# Substitutions in a nanobody designed against a Bacillaceae DUF1798 family protein

The target is a DUF1798 family protein from Bacillaceae.

Target sequence: MYTELLANTKMLKDLCDQSLKRLEDIKESELNEVDFYKEVKPFVDDTMAIADKWRELAIFWINKEFPKNLHPNQIDATHENIQHISIQSFYQDTKVKRFKNMYESIQYVLDNILVKVTTPN

Starting nanobody, numbered sequentially rather than by an antibody scheme: EVQLVESGGGLVQPGGSLTLSCAASGSTSSIFLMAWYRQAPGKKRELVAGILRSGVTTYMDSVKGRFTISRDNAKNSVYLQMNSLRAEDTAVYYCAAGLYGSLTPDYWGQGTLVTVSS

The two are predicted to dock like this:
Amino acid sequence: MYTELLANTKMLKDLCDQSLKRLEDIKESELNEVDFYKEVKPFVDDTMAIADKWRELAIFWINKEFPKNLHPNQIDATHENIQHISIQSFYQDTKVKRFKNMYESIQYVLDNILVKVTTPN
Amino acid sequence: EVQLVESGGGLVQPGGSLTLSCAASGSTSSIFLMAWYRQAPGKKRELVAGILRSGVTTYMDSVKGRFTISRDNAKNSVYLQMNSLRAEDTAVYYCAAGLYGSLTPDYWGQGTLVTVSS
Repeated sequence: MYTELLANTKMLKDLCDQSLKRLEDIKESELNEVDFYKEVKPFVDDTMAIADKWRELAIFWINKEFPKNLHPNQIDATHENIQHISIQSFYQDTKVKRFKNMYESIQYVLDNILVKVTTPN
Repeated sequence: EVQLVESGGGLVQPGGSLTLSCAASGSTSSIFLMAWYRQAPGKKRELVAGILRSGVTTYMDSVKGRFTISRDNAKNSVYLQMNSLRAEDTAVYYCAAGLYGSLTPDYWGQGTLVTVSS
């Protein structure tokens, strides 16, 4: 149970890091063409499969262990933000400041889970 | 339910090559992760290589550059090409599958023995 929560949490952190790097790389380019079916859809589908399972596991963990300062609505919000940045990372017109705010919010919740699962009381 | 059947194990000399195959059957539409694990005598079962539905792969450090995992989604099959085999690669190799969103296996095959020996 918690082994899979940790695995999915760590992978989501990495996928979000990949998303930020992709957007940064795209912003340095004056023109981007992206193939939705070859590039966007496979990445987003994999990310959201992992995020869907993560949300289920995280909500179960919260309701069982009652970790301090973590609530199910933060999990749902993080799940939504992961989808947004995974898609938006492919497009040049994405607003970078708004994207980075979502990225930091995601990483904050994911880091909190990693700490609290690995140091249970 | 999902059933996994491995094949391709055997005896091979150091420096040799072997291809493992695994076919999945049953409720295969939900398979997200396919992977190869191995277990040597007296050791814990360890991930060798994994591949997601999209084709994204991961490898343990000791096999990088020597082993290649590949996947045929239409045949619900996964393959492990093992090159430059060493004695420490001797183990029972297990095919494994994870369901939608899982990065840990939900199903295991029976295993196939790979022996690397002179």

All structures and binding outcomes described here are computational predictions, and none has been measured.

## 1. p.Phe32His + p.Gly101Trp

In the starting nanobody, the first incumbent, Phe32 of CDR1 rests against target Asp46, Ala49 and Ile50, while Gly101 of CDR3 hydrogen-bonds through its backbone to target Asn8. With both substitutions, predicted binding weakens sharply. No reliable complex emerges. The polar histidine or the bulky tryptophan could be responsible, but this design cannot separate them.

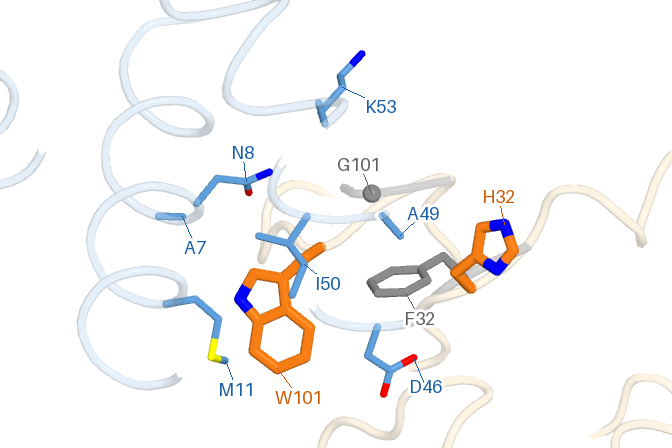
p.Phe32His + p.Gly101Trp overlaid on the incumbent's pose near target Asn8, Asp46 and Ile50, with old side chains gray, new ones orange and target residues blue. Dashes in these pictures mark polar contacts in a single prediction; the discussion ignores those that don't recur across predictions.

## 2. p.Leu103Asp

Leu103 of CDR3 nestles among target Ala7, Asn8, Met11 and Ile50. Predicted binding after p.Leu103Asp is far worse than that of the incumbent. The variant cannot be placed with confidence, probably because burying a carboxylate against this largely nonpolar patch strips away its water without supplying a complementary charge.

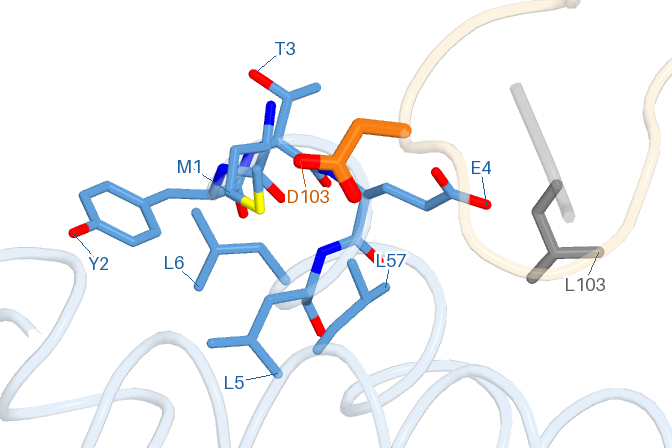
p.Leu103Asp overlaid on the incumbent's pose, with target Met1 to Leu6 and Leu57.

## 3. p.Gly101Met + p.Leu103Gln

This design alters both Gly101, the nanobody's backbone link to target Asn8, and Leu103, which lies against target Met11 and Ile50. Computed binding with the pair worsens greatly. No dependable binding mode is found. Either a side chain at position 101 or an amide at position 103 might disturb the seating of CDR3.

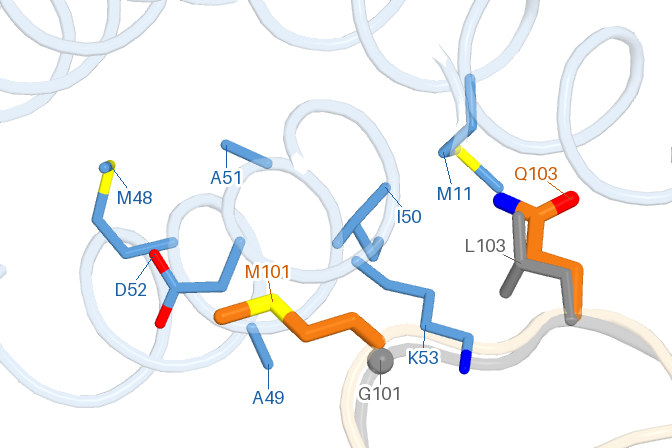
p.Gly101Met + p.Leu103Gln overlaid on the incumbent's pose, with target Met11 and Met48 to Lys53.

## 4. p.Phe32Leu + p.Ser54Tyr

Nanobody Phe32 covers target Asp46, Ala49 and Ile50, and Ser54 of CDR2 touches target Pro42 while hydrogen-bonding to Asp46. The double variant shows much poorer predicted binding. Its placement is uncertain, leaving open whether the loss of a ring at position 32 or the addition of one at position 54 matters more.

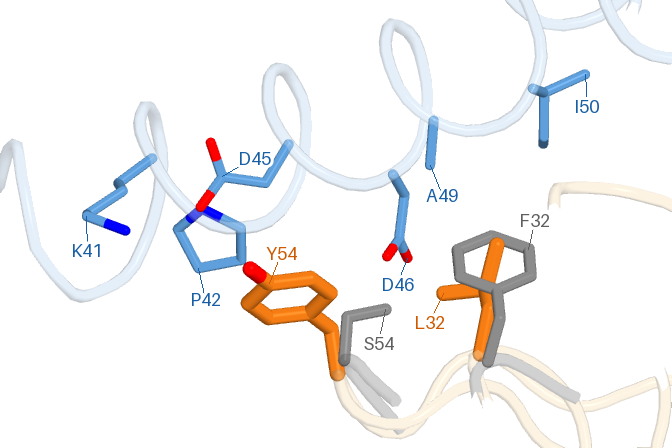
p.Phe32Leu + p.Ser54Tyr overlaid on the incumbent's pose near target Pro42, Asp46 and Ile50.

## 5. p.Leu103Gln

Here the only change is to nanobody Leu103, which contacts target Ala7, Asn8, Met11 and Ile50. For modelled binding, p.Leu103Gln is very harmful. Again there is no trustworthy complex. Since neutral glutamine fails as aspartate does, the position appears to need a hydrophobic side chain, and this substitution could by itself account for design 3.

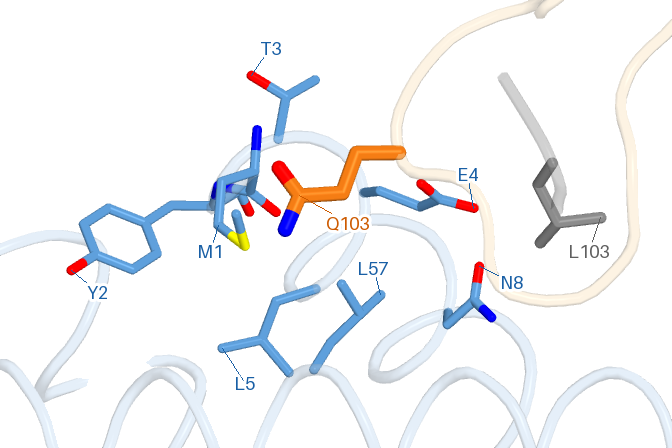
p.Leu103Gln overlaid on the incumbent's pose, with target Met1 to Leu5 and Asn8.

## 6. p.Thr104Asp

Thr104 of CDR3 only grazes target Glu4. With p.Thr104Asp, predicted binding weakens. The aspartate makes fuller contact with Glu4, while nanobody Val56 and Thr58 gain contacts with target Phe43 and Met11, respectively. Repulsion between the neighbouring carboxylates plausibly outweighs those gains.

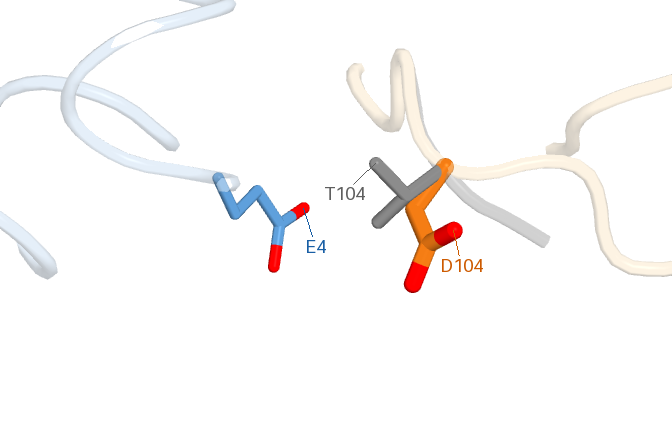
p.Thr104Asp beside target Glu4.

## 7. p.Leu52Arg

Leu52 of CDR2 leans on target Asp46. Computed binding after p.Leu52Arg falls far below that of the incumbent. Arginine might in principle pair with the aspartate, but no credible complex forms. Its long, charged side chain may simply not fit the space that leucine occupies.

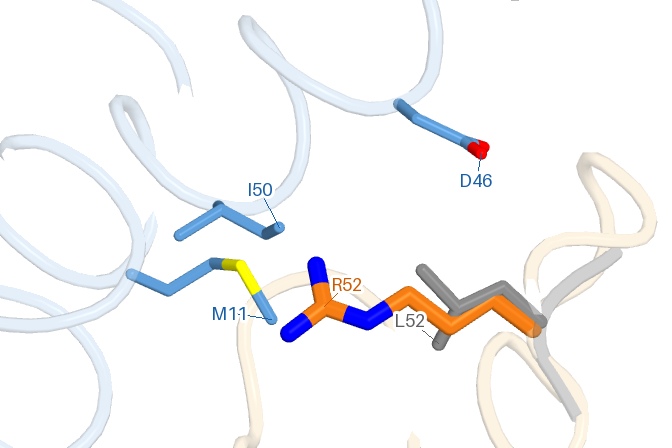
p.Leu52Arg overlaid on the incumbent's pose near target Met11, Asp46 and Ile50.

## 8. p.Phe32Ile

Isoleucine replaces the nanobody ring that spans target Asp46, Ala49 and Ile50. Predicted binding with p.Phe32Ile roughly holds, and the starting design remains the incumbent. Ile32 merely brushes Asp46 and Ala49, but nanobody Arg53 gains a backbone hydrogen bond to Asp46, and Val56 of CDR2 reaches target Leu15. These gains may offset the lost packing.

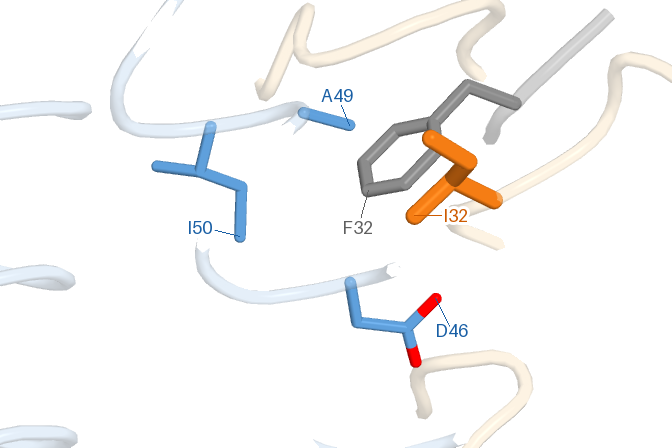
p.Phe32Ile with target Asp46, Ala49 and Ile50.

## 9. p.Val56Ile + p.Gly101Asn

Nanobody Val56 has only marginal contact with target Asp46, and the backbone of nanobody Gly101 bonds to target Asn8. The double variant shows better predicted binding and becomes the incumbent.

Ile56 now lies against target Leu15 and Phe43, while Asn101 touches target Ala49 and hydrogen-bonds to its backbone. Nanobody Thr58 gains contact with target Met11 and a hydrogen bond to target Asp14, whereas nanobody Tyr100 loses its contact with Ala49 and its bond to target Asp52. Improved hydrophobic packing by CDR2 is a plausible cause, although neither substitution can be credited alone.

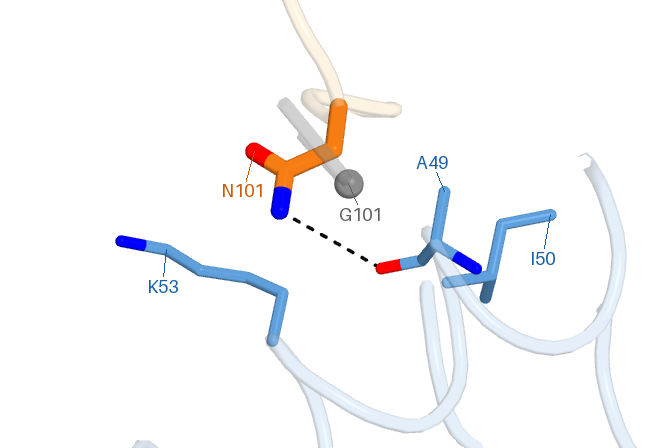
p.Gly101Asn with target Ala49, Ile50 and Lys53.

## 10. p.Ser54Met

In the new incumbent, Ser54 sits against target Pro42 and Asp46, bonding to the latter through both backbone and hydroxyl. For predicted binding, p.Ser54Met is severely detrimental. The variant has no well-defined position on the target. Methionine lacks the hydroxyl and is probably too long for so close an approach.

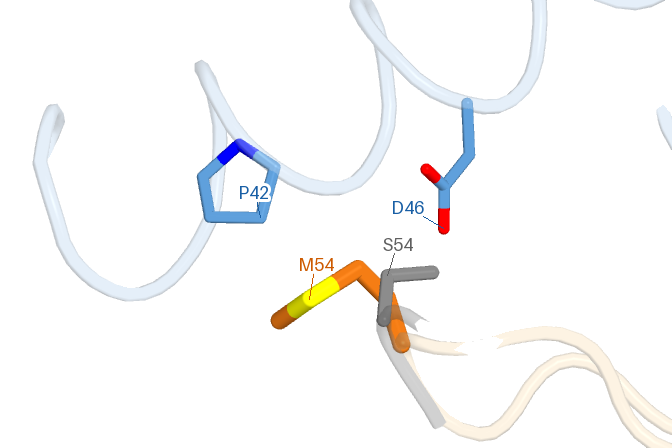
p.Ser54Met with target Pro42 and Asp46.

## 11. p.Arg53Tyr + p.Thr58His

In CDR2, Arg53 forms a salt bridge with target Asp46, and Thr58 contacts target Met11 and hydrogen-bonds to target Asp14. With both replaced, modelled binding weakens greatly. His58 keeps the threonine's interactions, but Tyr53 scarcely reaches Asp46, which nanobody Ile56 now touches. The lost salt bridge is the likelier cause, though a cost from histidine cannot be excluded.

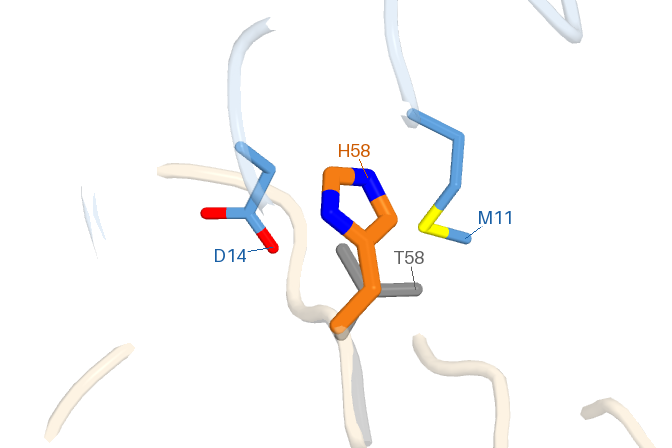
p.Thr58His with target Met11 and Asp14.

## 12. p.Phe32Tyr + p.Leu103Gln

Nanobody Phe32 and Leu103 both meet target Ile50, the former beside target Asp46 and Ala49, the latter beside target Ala7, Asn8 and Met11. Predicted binding after these substitutions is far worse than the incumbent's. No reliable arrangement is obtained. Glutamine was already damaging alone, so little can be inferred about the tyrosine.

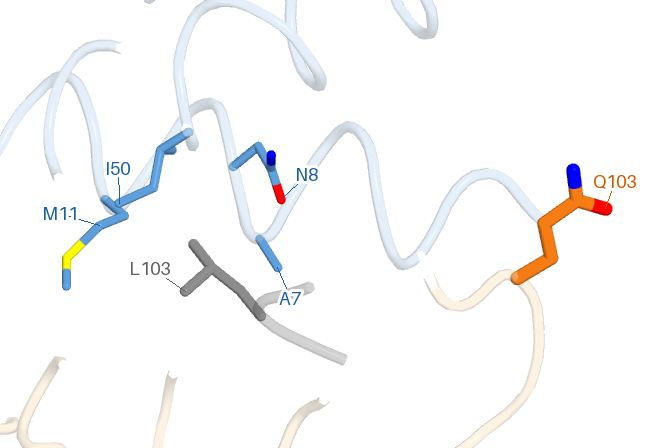
p.Leu103Gln overlaid on the incumbent's pose near target Ala7, Asn8, Met11 and Ile50.

## 13. p.Thr58Val

Nanobody Thr58 touches target Met11 and hydrogen-bonds to target Asp14; valine has a similar shape but no hydroxyl. Computed binding with p.Thr58Val stays about level, and the incumbent keeps threonine. Val58 contacts both target residues without the bond. That bond may contribute little overall, as is common when water competes for the same groups.

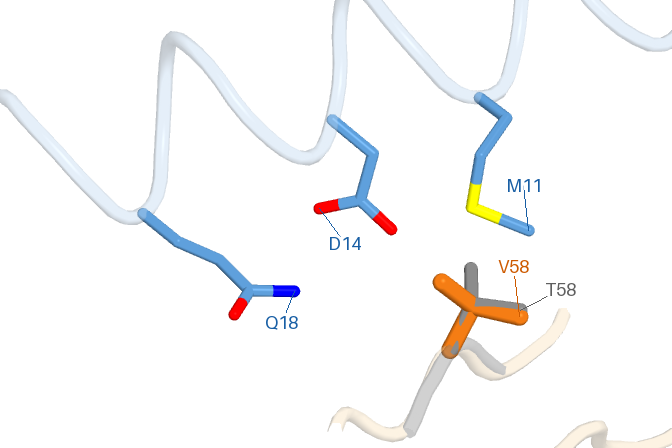
p.Thr58Val with target Met11, Asp14 and Gln18.

## 14. p.Arg53Tyr + p.Ser54Glu

Nanobody Arg53 and Ser54 both engage target Asp46, by a salt bridge and by hydrogen bonds, respectively. The double variant shows far poorer predicted binding. Its contacts cannot be assigned reliably. Removing a positive charge while adding a negative one probably makes CDR2 repel Asp46, although the share of each substitution is unknown.

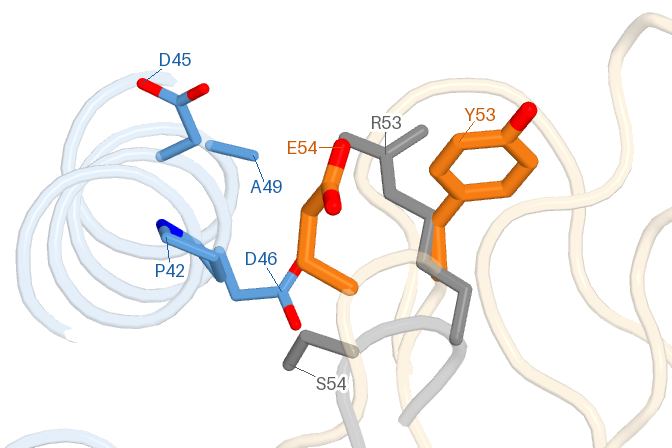
p.Arg53Tyr + p.Ser54Glu with target Pro42, Asp45, Asp46 and Ala49.

## 15. p.Asn101Leu

Asn101 of CDR3 touches target Ala49 and hydrogen-bonds to its backbone. For predicted binding, p.Asn101Leu is beneficial, and it is carried forward. Leu101 retains the Ala49 contact without the bond, and nanobody Thr104 gains contact with target Thr3. A nonpolar side chain may suit the alanine better, being less costly than an amide to remove from water.

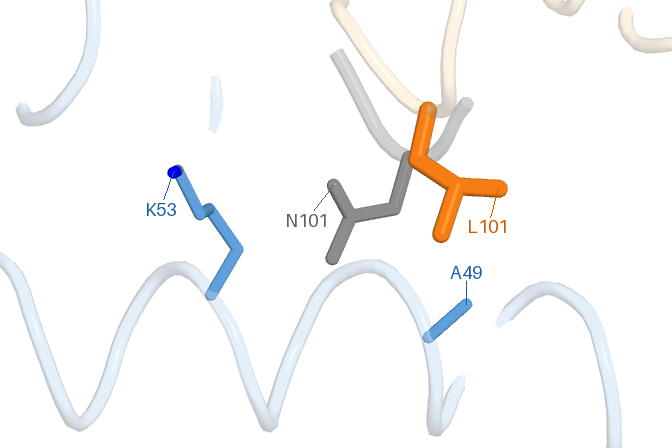
p.Asn101Leu with target Ala49 and Lys53.

## 16. p.Thr104Ile

Nanobody Thr104 now rests against target Thr3 and Glu4. With p.Thr104Ile, computed binding improves, giving a new incumbent. Ile104 has the same partners, so the contacts alone do not explain the gain. It may bury the nonpolar parts of those residues more fully, which would agree with the poorer result for aspartate here.

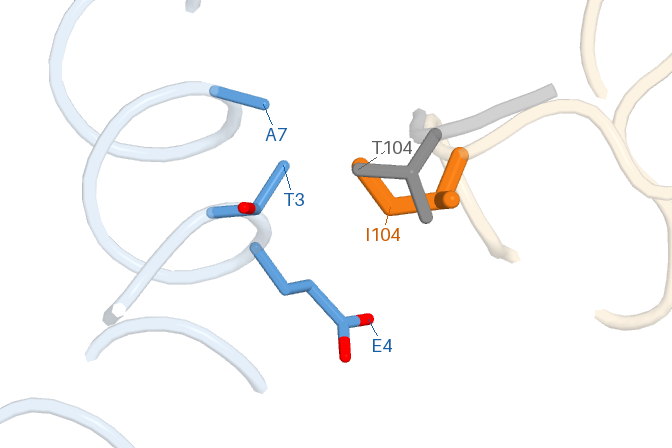
p.Thr104Ile with target Thr3, Glu4 and Ala7.

## 17. p.Ser102Asp

Ser102 of CDR3 makes only glancing contact with target Glu4. Predicted binding after p.Ser102Asp is worse than that of the incumbent. Asp102 forms a salt bridge with target Lys53 but also approaches the negative Glu4, and nanobody Ile56 loses contact with target Leu15. Repulsion and lost packing apparently cost more than the bridge returns.

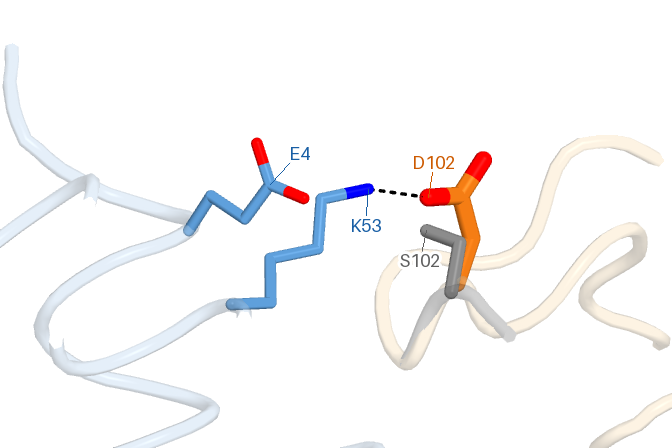
p.Ser102Asp with target Glu4 and Lys53.

## 18. p.Ser54Tyr

Nanobody Ser54 still adjoins target Pro42 and hydrogen-bonds to target Asp46. Modelled binding with p.Ser54Tyr worsens sharply. Tyr54 touches both residues, but the hydrogen bonds disappear, as does the contact between nanobody Leu52 and Asp46. Together with the methionine result, this suggests that the position needs a small hydrogen-bond donor.

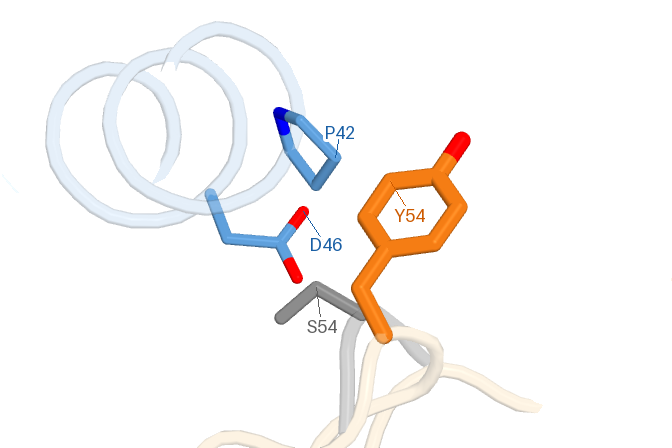
p.Ser54Tyr with target Pro42 and Asp46.

## 19. p.Phe32Tyr + p.Leu103Pro

In the incumbent, Phe32 contacts target Asp46 and Ile50, and Leu103 contacts target Ala7, Asn8, Met11 and Ile50. The double variant shows much poorer predicted binding. No convincing complex results. Proline lacks leucine's reach and may distort CDR3, but its effect is not separated from that of the tyrosine.

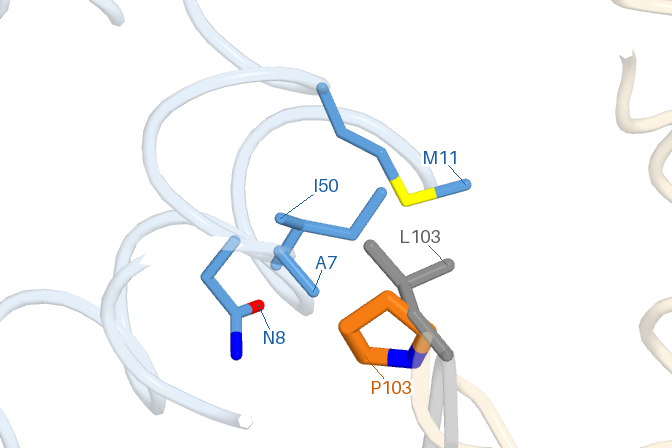
p.Leu103Pro overlaid on the incumbent's pose near target Ala7, Asn8, Met11 and Ile50.

## The final design and what the predictions favor

The best design overall is design 16, which differs from the start by p.Val56Ile + p.Gly101Leu + p.Thr104Ile. It is predicted to bind far better than the starting nanobody, through a confidently modelled interface on the target's helices.

Final sequence: EVQLVESGGGLVQPGGSLTLSCAASGSTSSIFLMAWYRQAPGKKRELVAGILRSGITTYMDSVKGRFTISRDNAKNSVYLQMNSLRAEDTAVYYCAAGLYLSLIPDYWGQGTLVTVSS

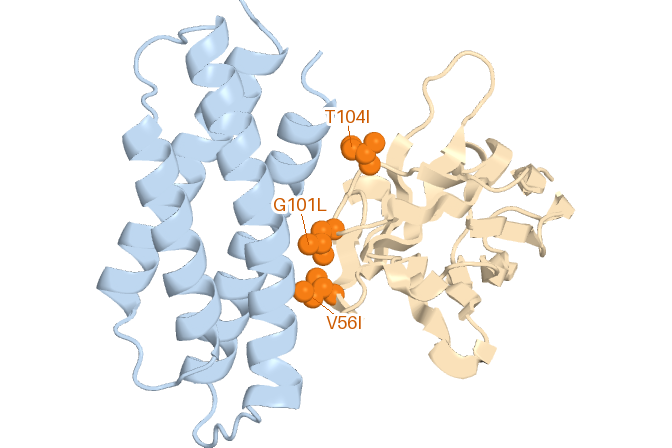
The final complex, with the target pale blue, the nanobody pale orange and the side chains that differ from the start as orange spheres.

The predictions favor a nanobody that combines polar recognition of target Asp46 with broad hydrophobic contact. In CDR2, Arg53 supplies a positive charge for Asp46, the small Ser54 hydrogen-bonds to it, and Leu52 lies alongside. In CDR3, Leu103 anchors the nanobody against target Ala7, Asn8, Met11 and Ile50, and no design that replaces it is tolerated.

Around these positions, aliphatic side chains are favored: Leu101 against target Ala49, Ile104 against target Thr3 and Glu4, and probably Ile56 against target Leu15 and Phe43, although that substitution is never tested alone. The backbone of nanobody Thr57 adds a hydrogen bond to target Gln18. Nanobody positions 32 and 58 allow some latitude, accepting isoleucine and valine, respectively, with little predicted change.

The predictions disfavor polar residues at nanobody position 103, bulky ones at 54, arginine at 52, and aspartate at 102 or 104 near target Glu4. Removing Arg53 also looks risky, though it is tried only in combination. On this surface, a new hydrogen bond or salt bridge appears worth pursuing only if it preserves the packing and keeps like charges apart.